A nanobody against a bacterial dehydrogenase: single changes at a loop-rich site

The most distinctive residue of this site is a phenylalanine that sits in a loop of the target and meets the binder from several sides. The target is an NAD(P)-dependent dehydrogenase of the short-subunit alcohol dehydrogenase family, from Bacteroidota, and the binder is a nanobody of 124 residues. No binding was measured here: every structure and every outcome below is the output of a prediction model.

Target sequence: MNKFEGKTIFITGGTSGIGKATAKEFLDQGAKVIFTSRKQENVEKTEKELGENAKGFVSDAGKWQDIENLTSKLTNHTDQVDVLFVNAGFAGFSPVTETTQEEWDNQFNTLAKGGFFTAQKTLPLMKEGSNIIFNASIVTDMAMDGGAVYSAAKSAVKHISKSYANELKGNKIRVNSISPGPIGTNFYNEAGLPDEQKENMKEQIKQQVPMRRFGEAKEIAKTVAFLASDDASYITGHDIQVDGGMVQL
Starting nanobody: QVQLVESVGGLVQPGDSLRLSCAASGPNGGFAYMAWFRQVPGKEREFVSHIAWNGSTVYADSVEGRFTISRDSAKRTVYLQMNTLAPEDTAAYYCAAVQYVSPGSWYSPEYDSWGQGTLVTVSS

Co-folded model of the target and the binder:
């Protein structure tokens, strides 16, 4: 499988979870991968794990100074970006009655503002036939207790994807988003929980998800690679739910 | 950064009850999870209980039915009510918390804030 031979992939938040699994998928398909992390130690660890075709640098999508420098940092690694996966981020939770301005700013600065300007700063390296995938979430299509700000920020990301698709159609750059449902990146190695409690958590997901399981990060990664490939050449401006049926069923 | 401080533990008799509290200070905002762990010297730290932002609770089998986790969001405090204590519950008890989780680890939190621990001794 060499669908991405000679291609360069840029992934934000590439040292864990969906981002790392996506880096692995593109590498397995012959690509070179450039990725970011907030911590140099995670960059070094991930480069060692992924091999010589993966190179990383420190950048925090929630920090404007890092975003402002992104184009120059990318130019040090490559002349061209063929695929951008806008993935960096994390979720905060609070009841609407207790949400703070700090939580609000952290969520929007990282997810919405950071996602928007990451794409903008990468565009100078993207040519005809390139594409962008934004990581949204099923929370853009359903309410979740405690998730008001996270869901709002991800809804902004989903619309940002649509706006980029519209404005870049004349450049022959496709832009799509994915909306993951419940994903377990360390399904069997989670923080100190007994095996029995891991089974209780699996049962809770089984009751909420039509396919009766967590998705795996690699299942998201394969969908990202599909959207980035010529097999998806007539797909742009779309959001694909990868959620075991949770939103629709 | 978030700092967590547990209440003083104690020495109790088998069958007694004890309530631990853990107060958070530092950056404002909610917690995706707050939790209790415990550690017997020379053994690995083990999960006791957690409470999620929406009030959902999970307990280790060894304490289910005897321990109750709860929280007071206004005071940024998590509690562990420990009933019917047995010598096997003797351990250092640690509070843990996380404000923000990775979307891919939503249901399996990685705690990034830990208290200093408090000793609970149940006489043998």
């Amino acid at each position: 499988m060499n669908k991405f031979e000679g291609k360069t992939i840029f992934i934000t938040g590439g040292t864990s979870g969906i981002g790392k699994a996506t880096a692995k998928e593109f590498l397995d398909q012959g690509a070179k991968v450039i990725f970011t992390s907030r911590k140099q130690e995670n960059v070094e660890k991930t480069e060692k794990e992924l091999g010589e075709n993966a190179k990383g640098f420190v950048s925090d999508a929630g920090k404007w100074q890092d975003i402002e420098n992104l184009t120059s940092k990318l130019t040090n690694h490559t002349d061209q970006v063929d695929v951008l996966f806008v993935n960096a981020g994390f979720a905060g939770f609070s009841p609407v009655t207790e949400t703070t301005q700090e939580e609000w700013d952290n969520q929007f600065n990282t997810l919405a503002k950071g996602g928007f300007f990451t794409a903008q700063k990468t565009l100078p390296l993207m040519k005809e036939g390139s594409n962008i995938i934004f990581n949204a979430s099923i929370v853009t299509d359903m309410a979740m207790d405690g998730g008001a700000v996270y869901s709002a920020a991800k809804s902004a990301v989903k619309h940002i994807s649509k706006s980029y698709a519209n404005e870049l159609k004349g450049n022959k750059i496709r832009v799509n988003s994915i909306s993951p449902g419940p994903i377990g990146t360390n399904f069997y190695n989670e923080a100190g929980l007994p095996d029995e409690q891991k089974e209780n958590m699996k049962e809770q997901i089984k009751q909420q998800v039509p396919m009766r399981r967590f998705g795996e990060a690699k299942e998201i990664a394969k969908t990202v690679a599909f959207l980035a490939s010529d097999d998806a050449s007539y797909i742009t401006g779309h959001d694909i739910q990868v959620d075991g049926g949770m939103v629709q069923l | 950064q978030v700092q967590l401080v547990e209440s003083v533990g104690g020495l109790v008799q088998p069958g007694d009850s004890l309530r631990l509290s853990c107060a958070a200070s530092g950056p404002n905002g909610g917690f995706a999870y707050m939790a209790w762990f415990r550690q017997v010297p020379g053994k690995e730290r083990e999960f006791v209980s957690h409470i999620a932002w929406n009030g959902s609770t999970v307990y280790a089998d060894s304490v289910e039915g005897r321990f109750t986790i709860s929280r007071d969001s206004a005071k940024r405090t998590v509690y562990l009510q420990m009933n019917t204590l047995a010598p096997e519950d003797t351990a250092a008890y640690y509070c843990a918390a996380v404000q923000y989780v990775s979307p891919g680890s939503w249901y399996s939190p990685e705690y990034d804030s830990w208290g200093q621990g408090t000793l609970v001794t149940v006489s043998s």

Both chains are numbered sequentially, so the nanobody numbers follow no antibody scheme. The phenylalanine is target Phe93. In the starting model it is contacted by the binder's Ala32 in CDR1, Trp53 in CDR2, and Val101 and Trp106 in CDR3. Around it lie the target's loop 87–95, a helix bearing Glu102, Glu103 and Asn106, and a greasy patch that includes Ile205 and Phe214. The starting design is the first running best, and each trial is compared with the running best of its moment.

The first trial is Y107K. Tyr107 lies in CDR3, where its ring rests against target Ile205 and Phe214. The change greatly underperforms the running best in silico and is not kept. The model does not settle on a reliable placement, so there are no new contacts to read. A likely reason is that lysine swaps an aromatic ring for a charge beside a nonpolar patch.

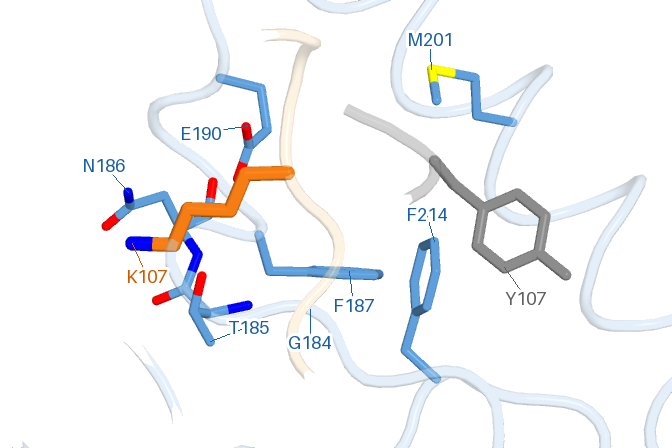
Close-up of Y107K, the variant laid onto the earlier design's pose, with the old side chain gray, the new one orange, and target residues including Thr185, Met201 and Phe214 blue. Dashes in these pictures mark polar contacts in a single prediction; the text follows the consensus of the predictions, so the two can differ.

The next trial, G29E, turns to CDR1, where Gly29 only grazes target Thr100 and Glu103. Predicted binding is essentially unchanged, and glycine stays. Glu29 forms a salt bridge with target Arg38 and lies against Phe90, but the pose shifts: binder Tyr100 loses its contacts with Phe90 and Gly92, and Trp53 loses a hydrogen bond to the backbone of Asp145. The new charge pairing is probably offset by these losses.

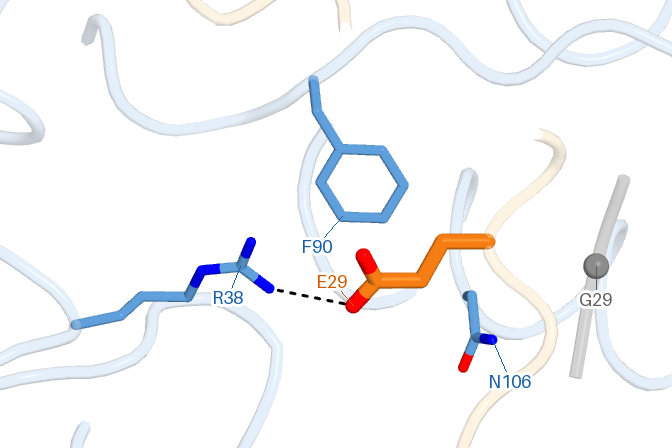
Close-up of G29E, the old binder laid onto the new pose, with target Arg38, Phe90 and Asn106.

Y107L returns to the CDR3 tyrosine that rests on Ile205 and Phe214. This variant comes out behind in the prediction, though not as far behind as lysine did, and it is dropped. Again the model gives no dependable placement. Leucine is nonpolar, as the patch is, so the missing aromatic ring is the likelier cost.

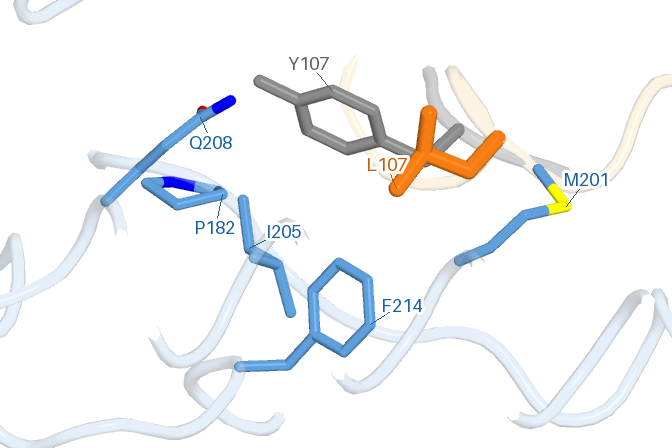
Close-up of Y107L, with target Pro182, Met201, Ile205, Gln208 and Phe214.

W53G alters CDR2. Trp53 lies against Phe93, and its side chain hydrogen-bonds to the backbone of target Asp145. By the model, the variant is much less likely to bind, and the tryptophan is retained. No trustworthy pose is returned. Glycine has no side chain with which to replace either the aromatic contact or the hydrogen bond, which may be reason enough.

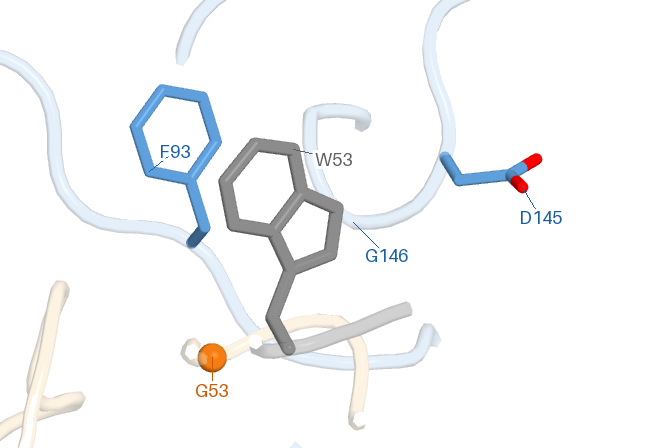
Close-up of W53G, with target Phe93, Asp145 and Gly146.

In Y100R the change is in CDR3, where Tyr100 touches target Phe90, Ala91 and Gly92 and hydrogen-bonds to Asn106. The variant outperforms the running best in silico and replaces it, so Arg100 is carried forward. Arg100 lies against Arg38 and Phe90, with its charge close to the like charge of Arg38. Trp53 gains contacts with Ser94 and Pro95 but loses its bond to Asp145, while the backbone of Asn28 gains a hydrogen bond to Thr100. These contacts do not clearly explain the gain.

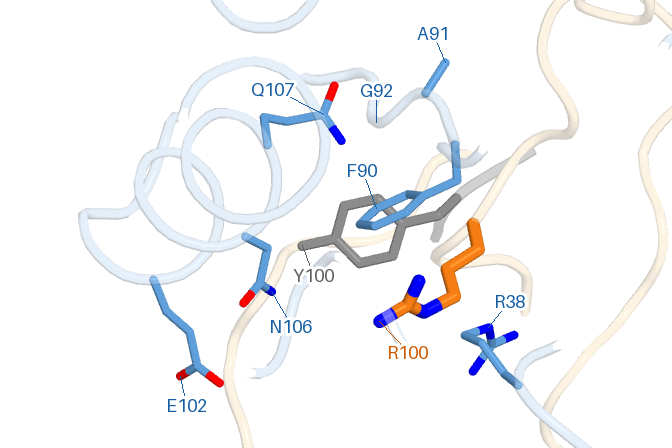
Close-up of Y100R, with target residues including Arg38, Phe90, Glu102 and Asn106.

N28H tests CDR1, where the backbone of Asn28 hydrogen-bonds to target Thr100 and Glu102. Predicted binding is reduced, and asparagine stays. His28 keeps the bond to Glu102 but not the one to Thr100, and binder Tyr111 loses its contact with Ala191. Since the lost bond belongs to the backbone, the larger ring may act by disturbing the loop rather than through any contact of its own.

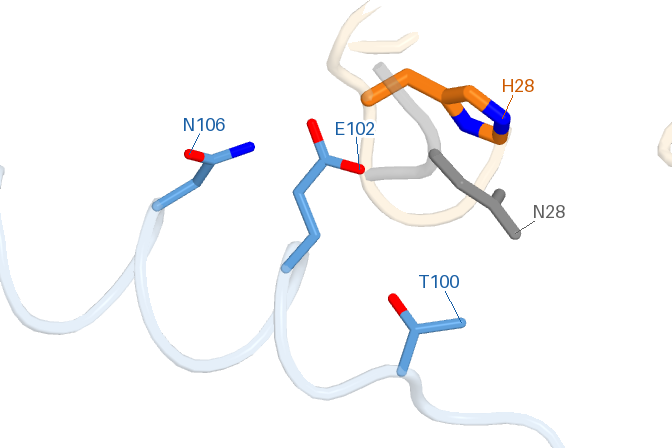
Close-up of N28H, with target Thr100, Glu102 and Asn106.

S108A trims a CDR3 side chain that rests on target Phe187. The model sees no real difference, and serine remains. Ala108 only brushes Thr185 and Phe187, and Tyr111 again loses Ala191. Ser108 made no hydrogen bond to the target in the model, so removing its hydroxyl probably costs little.

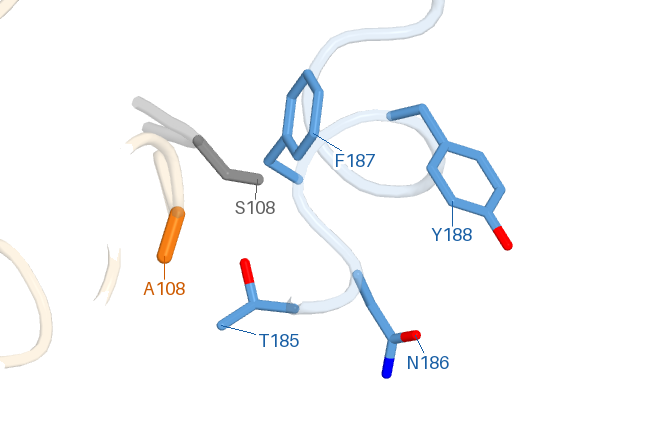
Close-up of S108A, with target Thr185, Asn186, Phe187 and Tyr188.

P103E also falls in CDR3, where Pro103 sits against target Gly89 and Phe90. The change comes out ahead in the prediction, and Glu103 joins Arg100 in the running best. The new side chain forms a salt bridge with Lys154, hydrogen-bonds to Tyr150 and still touches Phe90; Tyr150 and Lys154 match the Tyr-x-x-x-Lys catalytic motif known from this family. Elsewhere, binder Arg71 loses a salt bridge with target Glu98. An acid facing a lysine is a natural match, and it likely outweighs that loss.

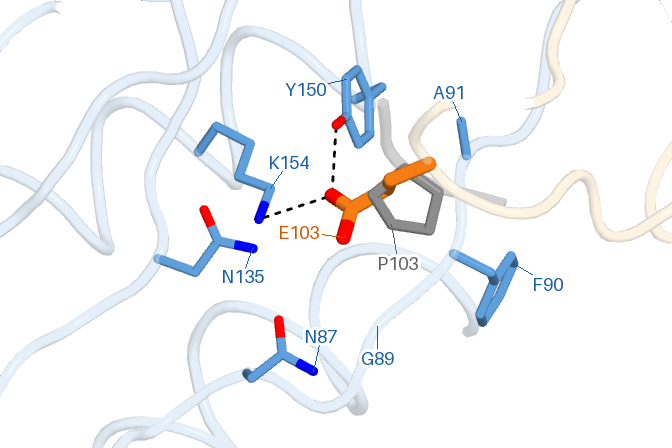
Close-up of P103E, with target residues including Gly89, Phe90, Tyr150 and Lys154.

A32I enlarges a small CDR1 residue that touches Phe93. By the model it is about as likely to bind as the running best, and alanine is kept. Ile32 reaches Gly92 as well as Phe93, and the Arg71–Glu98 salt bridge returns, but Val101 loses Phe93 and Trp106 loses Ala91. The added nonpolar surface seems to be balanced by contacts given up nearby.

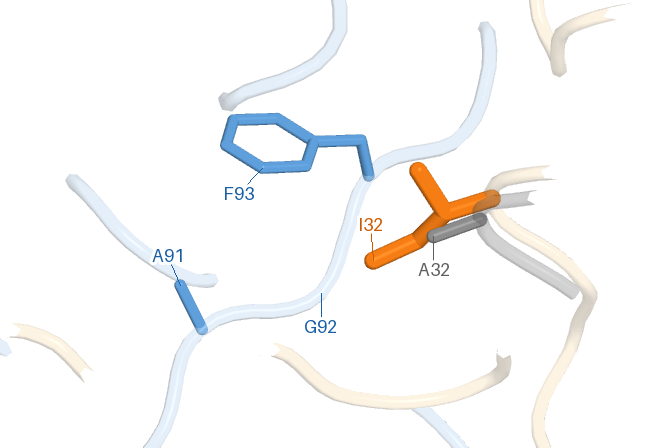
Close-up of A32I, with target Ala91, Gly92 and Phe93.

G104K extends a CDR3 glycine that only skims target Ile183 and Gly184. Predicted binding is unchanged, within the model's discrimination, and glycine stays. Lys104 reaches Ser137, Pro180 and Ile183, and its side chain hydrogen-bonds to the backbone of Ala136, yet its charge comes close to that of Lys154. That like-charge approach may cancel what the longer side chain gains.

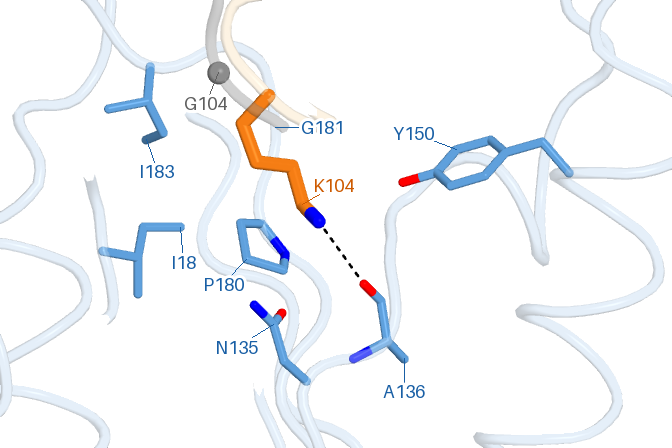
Close-up of G104K, with target residues including Asn135, Ala136, Pro180 and Ile183.

Y59H concerns a CDR2 residue at the margin, in slight contact with target Pro194 and Gln197. The variant neither outperforms nor underperforms in silico, and tyrosine is retained. His59 has the same slight contacts. A side chain that does so little in either form can plausibly be exchanged without much effect.

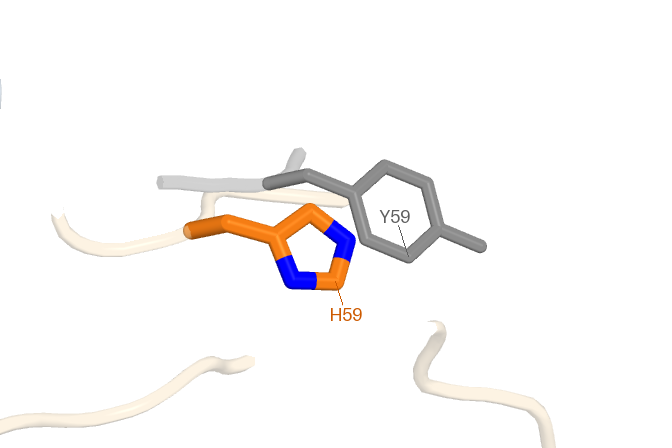
Close-up of Y59H, where no target residue is close enough to be drawn.

G29S revisits the CDR1 glycine, now lightly in touch with target Thr100, Glu102, Glu103 and Asn106. It comes out level in the prediction and is not adopted. Ser29 settles against Glu102 and Glu103 without a recorded hydrogen bond to either, so the small polar group probably adds little.

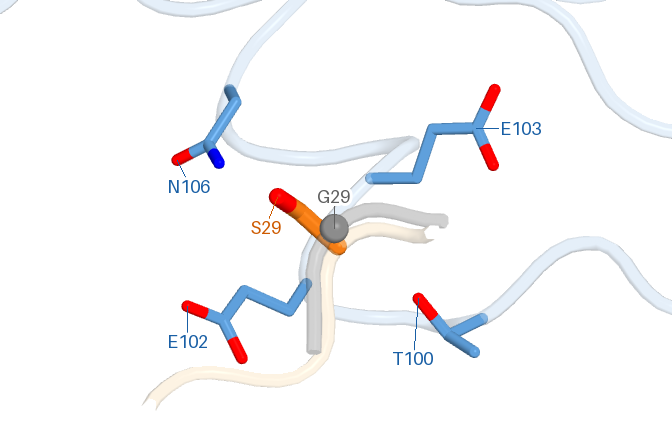
Close-up of G29S, with target Thr100, Glu102, Glu103 and Asn106.

G104Y puts a ring where the CDR3 glycine skims Ile183 and Gly184. The variant is more likely to bind, by the model, and Tyr104 is carried forward with Arg100 and Glu103. It lies against Ile18, Asn135, Ser137, Pro180 and Ile183, and its side chain hydrogen-bonds to Asn135, Lys154 and the backbone of Ala136. The pose shifts, and Trp106 loses Ala91 and Tyr150. Tyrosine offers both nonpolar surface and a hydroxyl, without lysine's charge, which probably suits this mixed pocket.

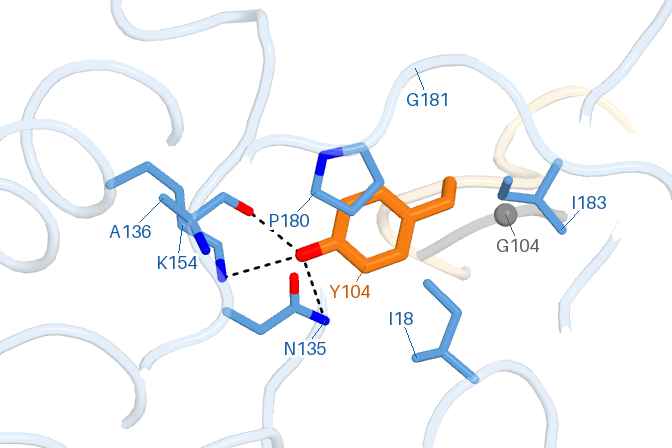
Close-up of G104Y, with target residues including Asn135, Ala136, Lys154 and Ile183.

R100L replaces the CDR3 arginine that lies against Phe90, close to Arg38. Predicted binding is sharply reduced, and arginine stays. Leu100 moves onto Ala91 and Phe93, the pose shifts, and the backbone of Asn28 exchanges its bonds to Thr100 and Glu102 for one to Asn106. A polar or charged side chain may matter here, though the contacts do not show why.

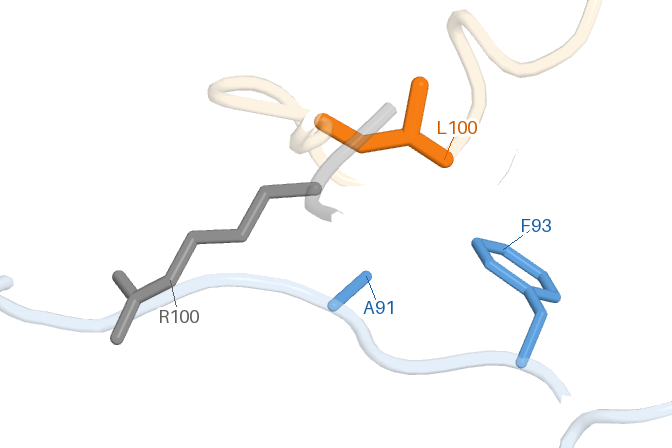
Close-up of R100L, the old binder laid onto the new pose, with target Ala91 and Phe93.

E103D shortens the CDR3 acid that pairs with Lys154 and whose side chain also hydrogen-bonds to Tyr150 and the backbone of Phe90. The variant underperforms in silico, and glutamate remains. Asp103 keeps the salt bridge, but its side chain loses both hydrogen bonds; only its backbone now bonds to Tyr150. The charge is the same, so the shorter reach is the likely handicap.

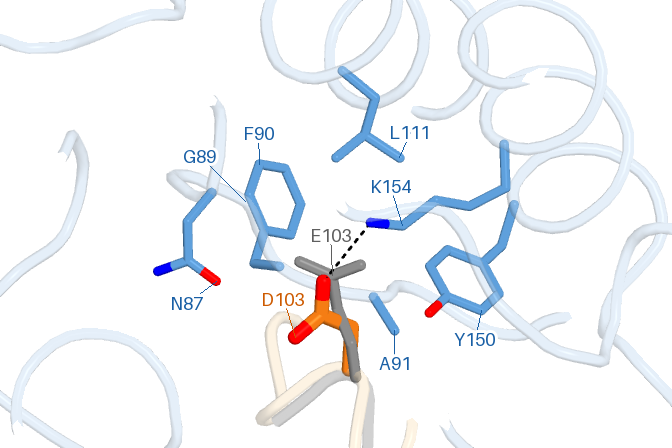
Close-up of E103D, with target residues including Gly89, Phe90, Tyr150 and Lys154.

P27R changes a residue at the edge of CDR1 that has only a light contact with target Glu102. By the model the variant is less likely to bind, and proline is kept. Arg27 touches Glu102 just as lightly and forms no salt bridge, while neighboring Asn28 loses its contacts with Thr100. That indirect loss may be the cause, since the residue's own contacts explain nothing.

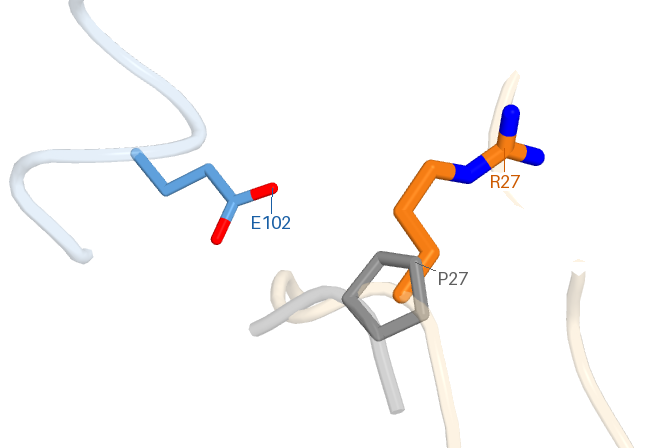
Close-up of P27R, with target Glu102.

V101R alters the CDR3 valine that touches Ala91 and Phe93 and shares a backbone-to-backbone hydrogen bond with Ala91. The change falls far behind in the prediction, and valine stays. Arg101 retains all of those contacts, but Asn28 loses its touch on Thr100 and the backbone of Gly30 loses its bond to Glu103. A charged side chain over a nonpolar surface is a plausible, if unproven, reason.

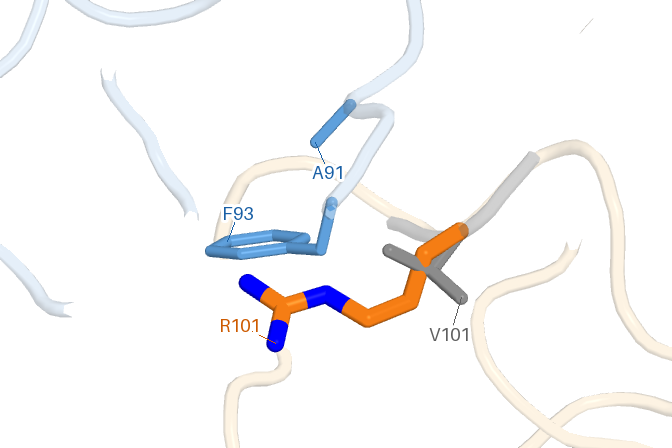
Close-up of V101R, with target Ala91 and Phe93.

The overall best is therefore the starting nanobody with Y100R/P103E/G104Y, which the model ranks far ahead of the start.

Final nanobody: QVQLVESVGGLVQPGDSLRLSCAASGPNGGFAYMAWFRQVPGKEREFVSHIAWNGSTVYADSVEGRFTISRDSAKRTVYLQMNTLAPEDTAAYYCAAVQRVSEYSWYSPEYDSWGQGTLVTVSS

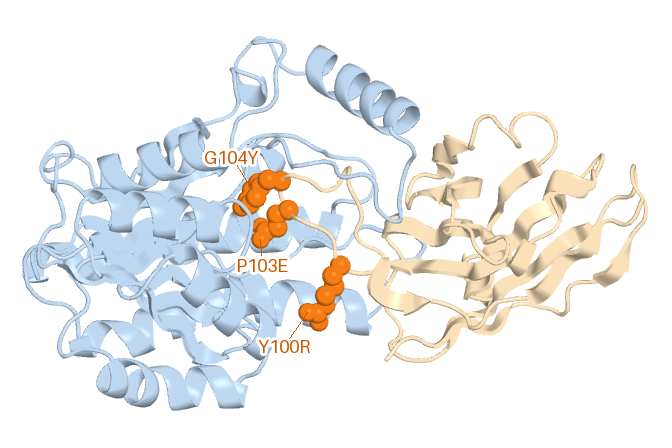
The whole final complex, with the target pale blue, the binder pale orange, and the side chains that differ from the start shown as orange spheres.

For this target, the predictions favor a binder whose CDR3 carries most of the interface. Position 103 calls for an acid long enough to pair with Lys154 while also reaching Tyr150 and the backbone of Phe90; aspartate falls short. Position 104 favors tyrosine, which fills the pocket around Asn135, Pro180 and Ile183, whereas lysine gains nothing there. Position 107 wants an aromatic ring against Ile205 and Phe214, with lysine worse than leucine. Position 101 should stay small and nonpolar beside Ala91 and Phe93. At position 100 arginine is preferred to tyrosine and leucine is to be avoided, but the reason remains open.

Outside CDR3, Trp53 should be kept against Phe93, at least in preference to glycine. Pro27 and Asn28 are also best left alone, perhaps because they help to hold the backbone contacts of CDR1. Positions 29, 32, 59 and 108 tolerate the changes tried, so they offer freedom more than gain. The broader lesson is that a new contact is not enough: it should match the target in charge, size and polarity without costing contacts elsewhere.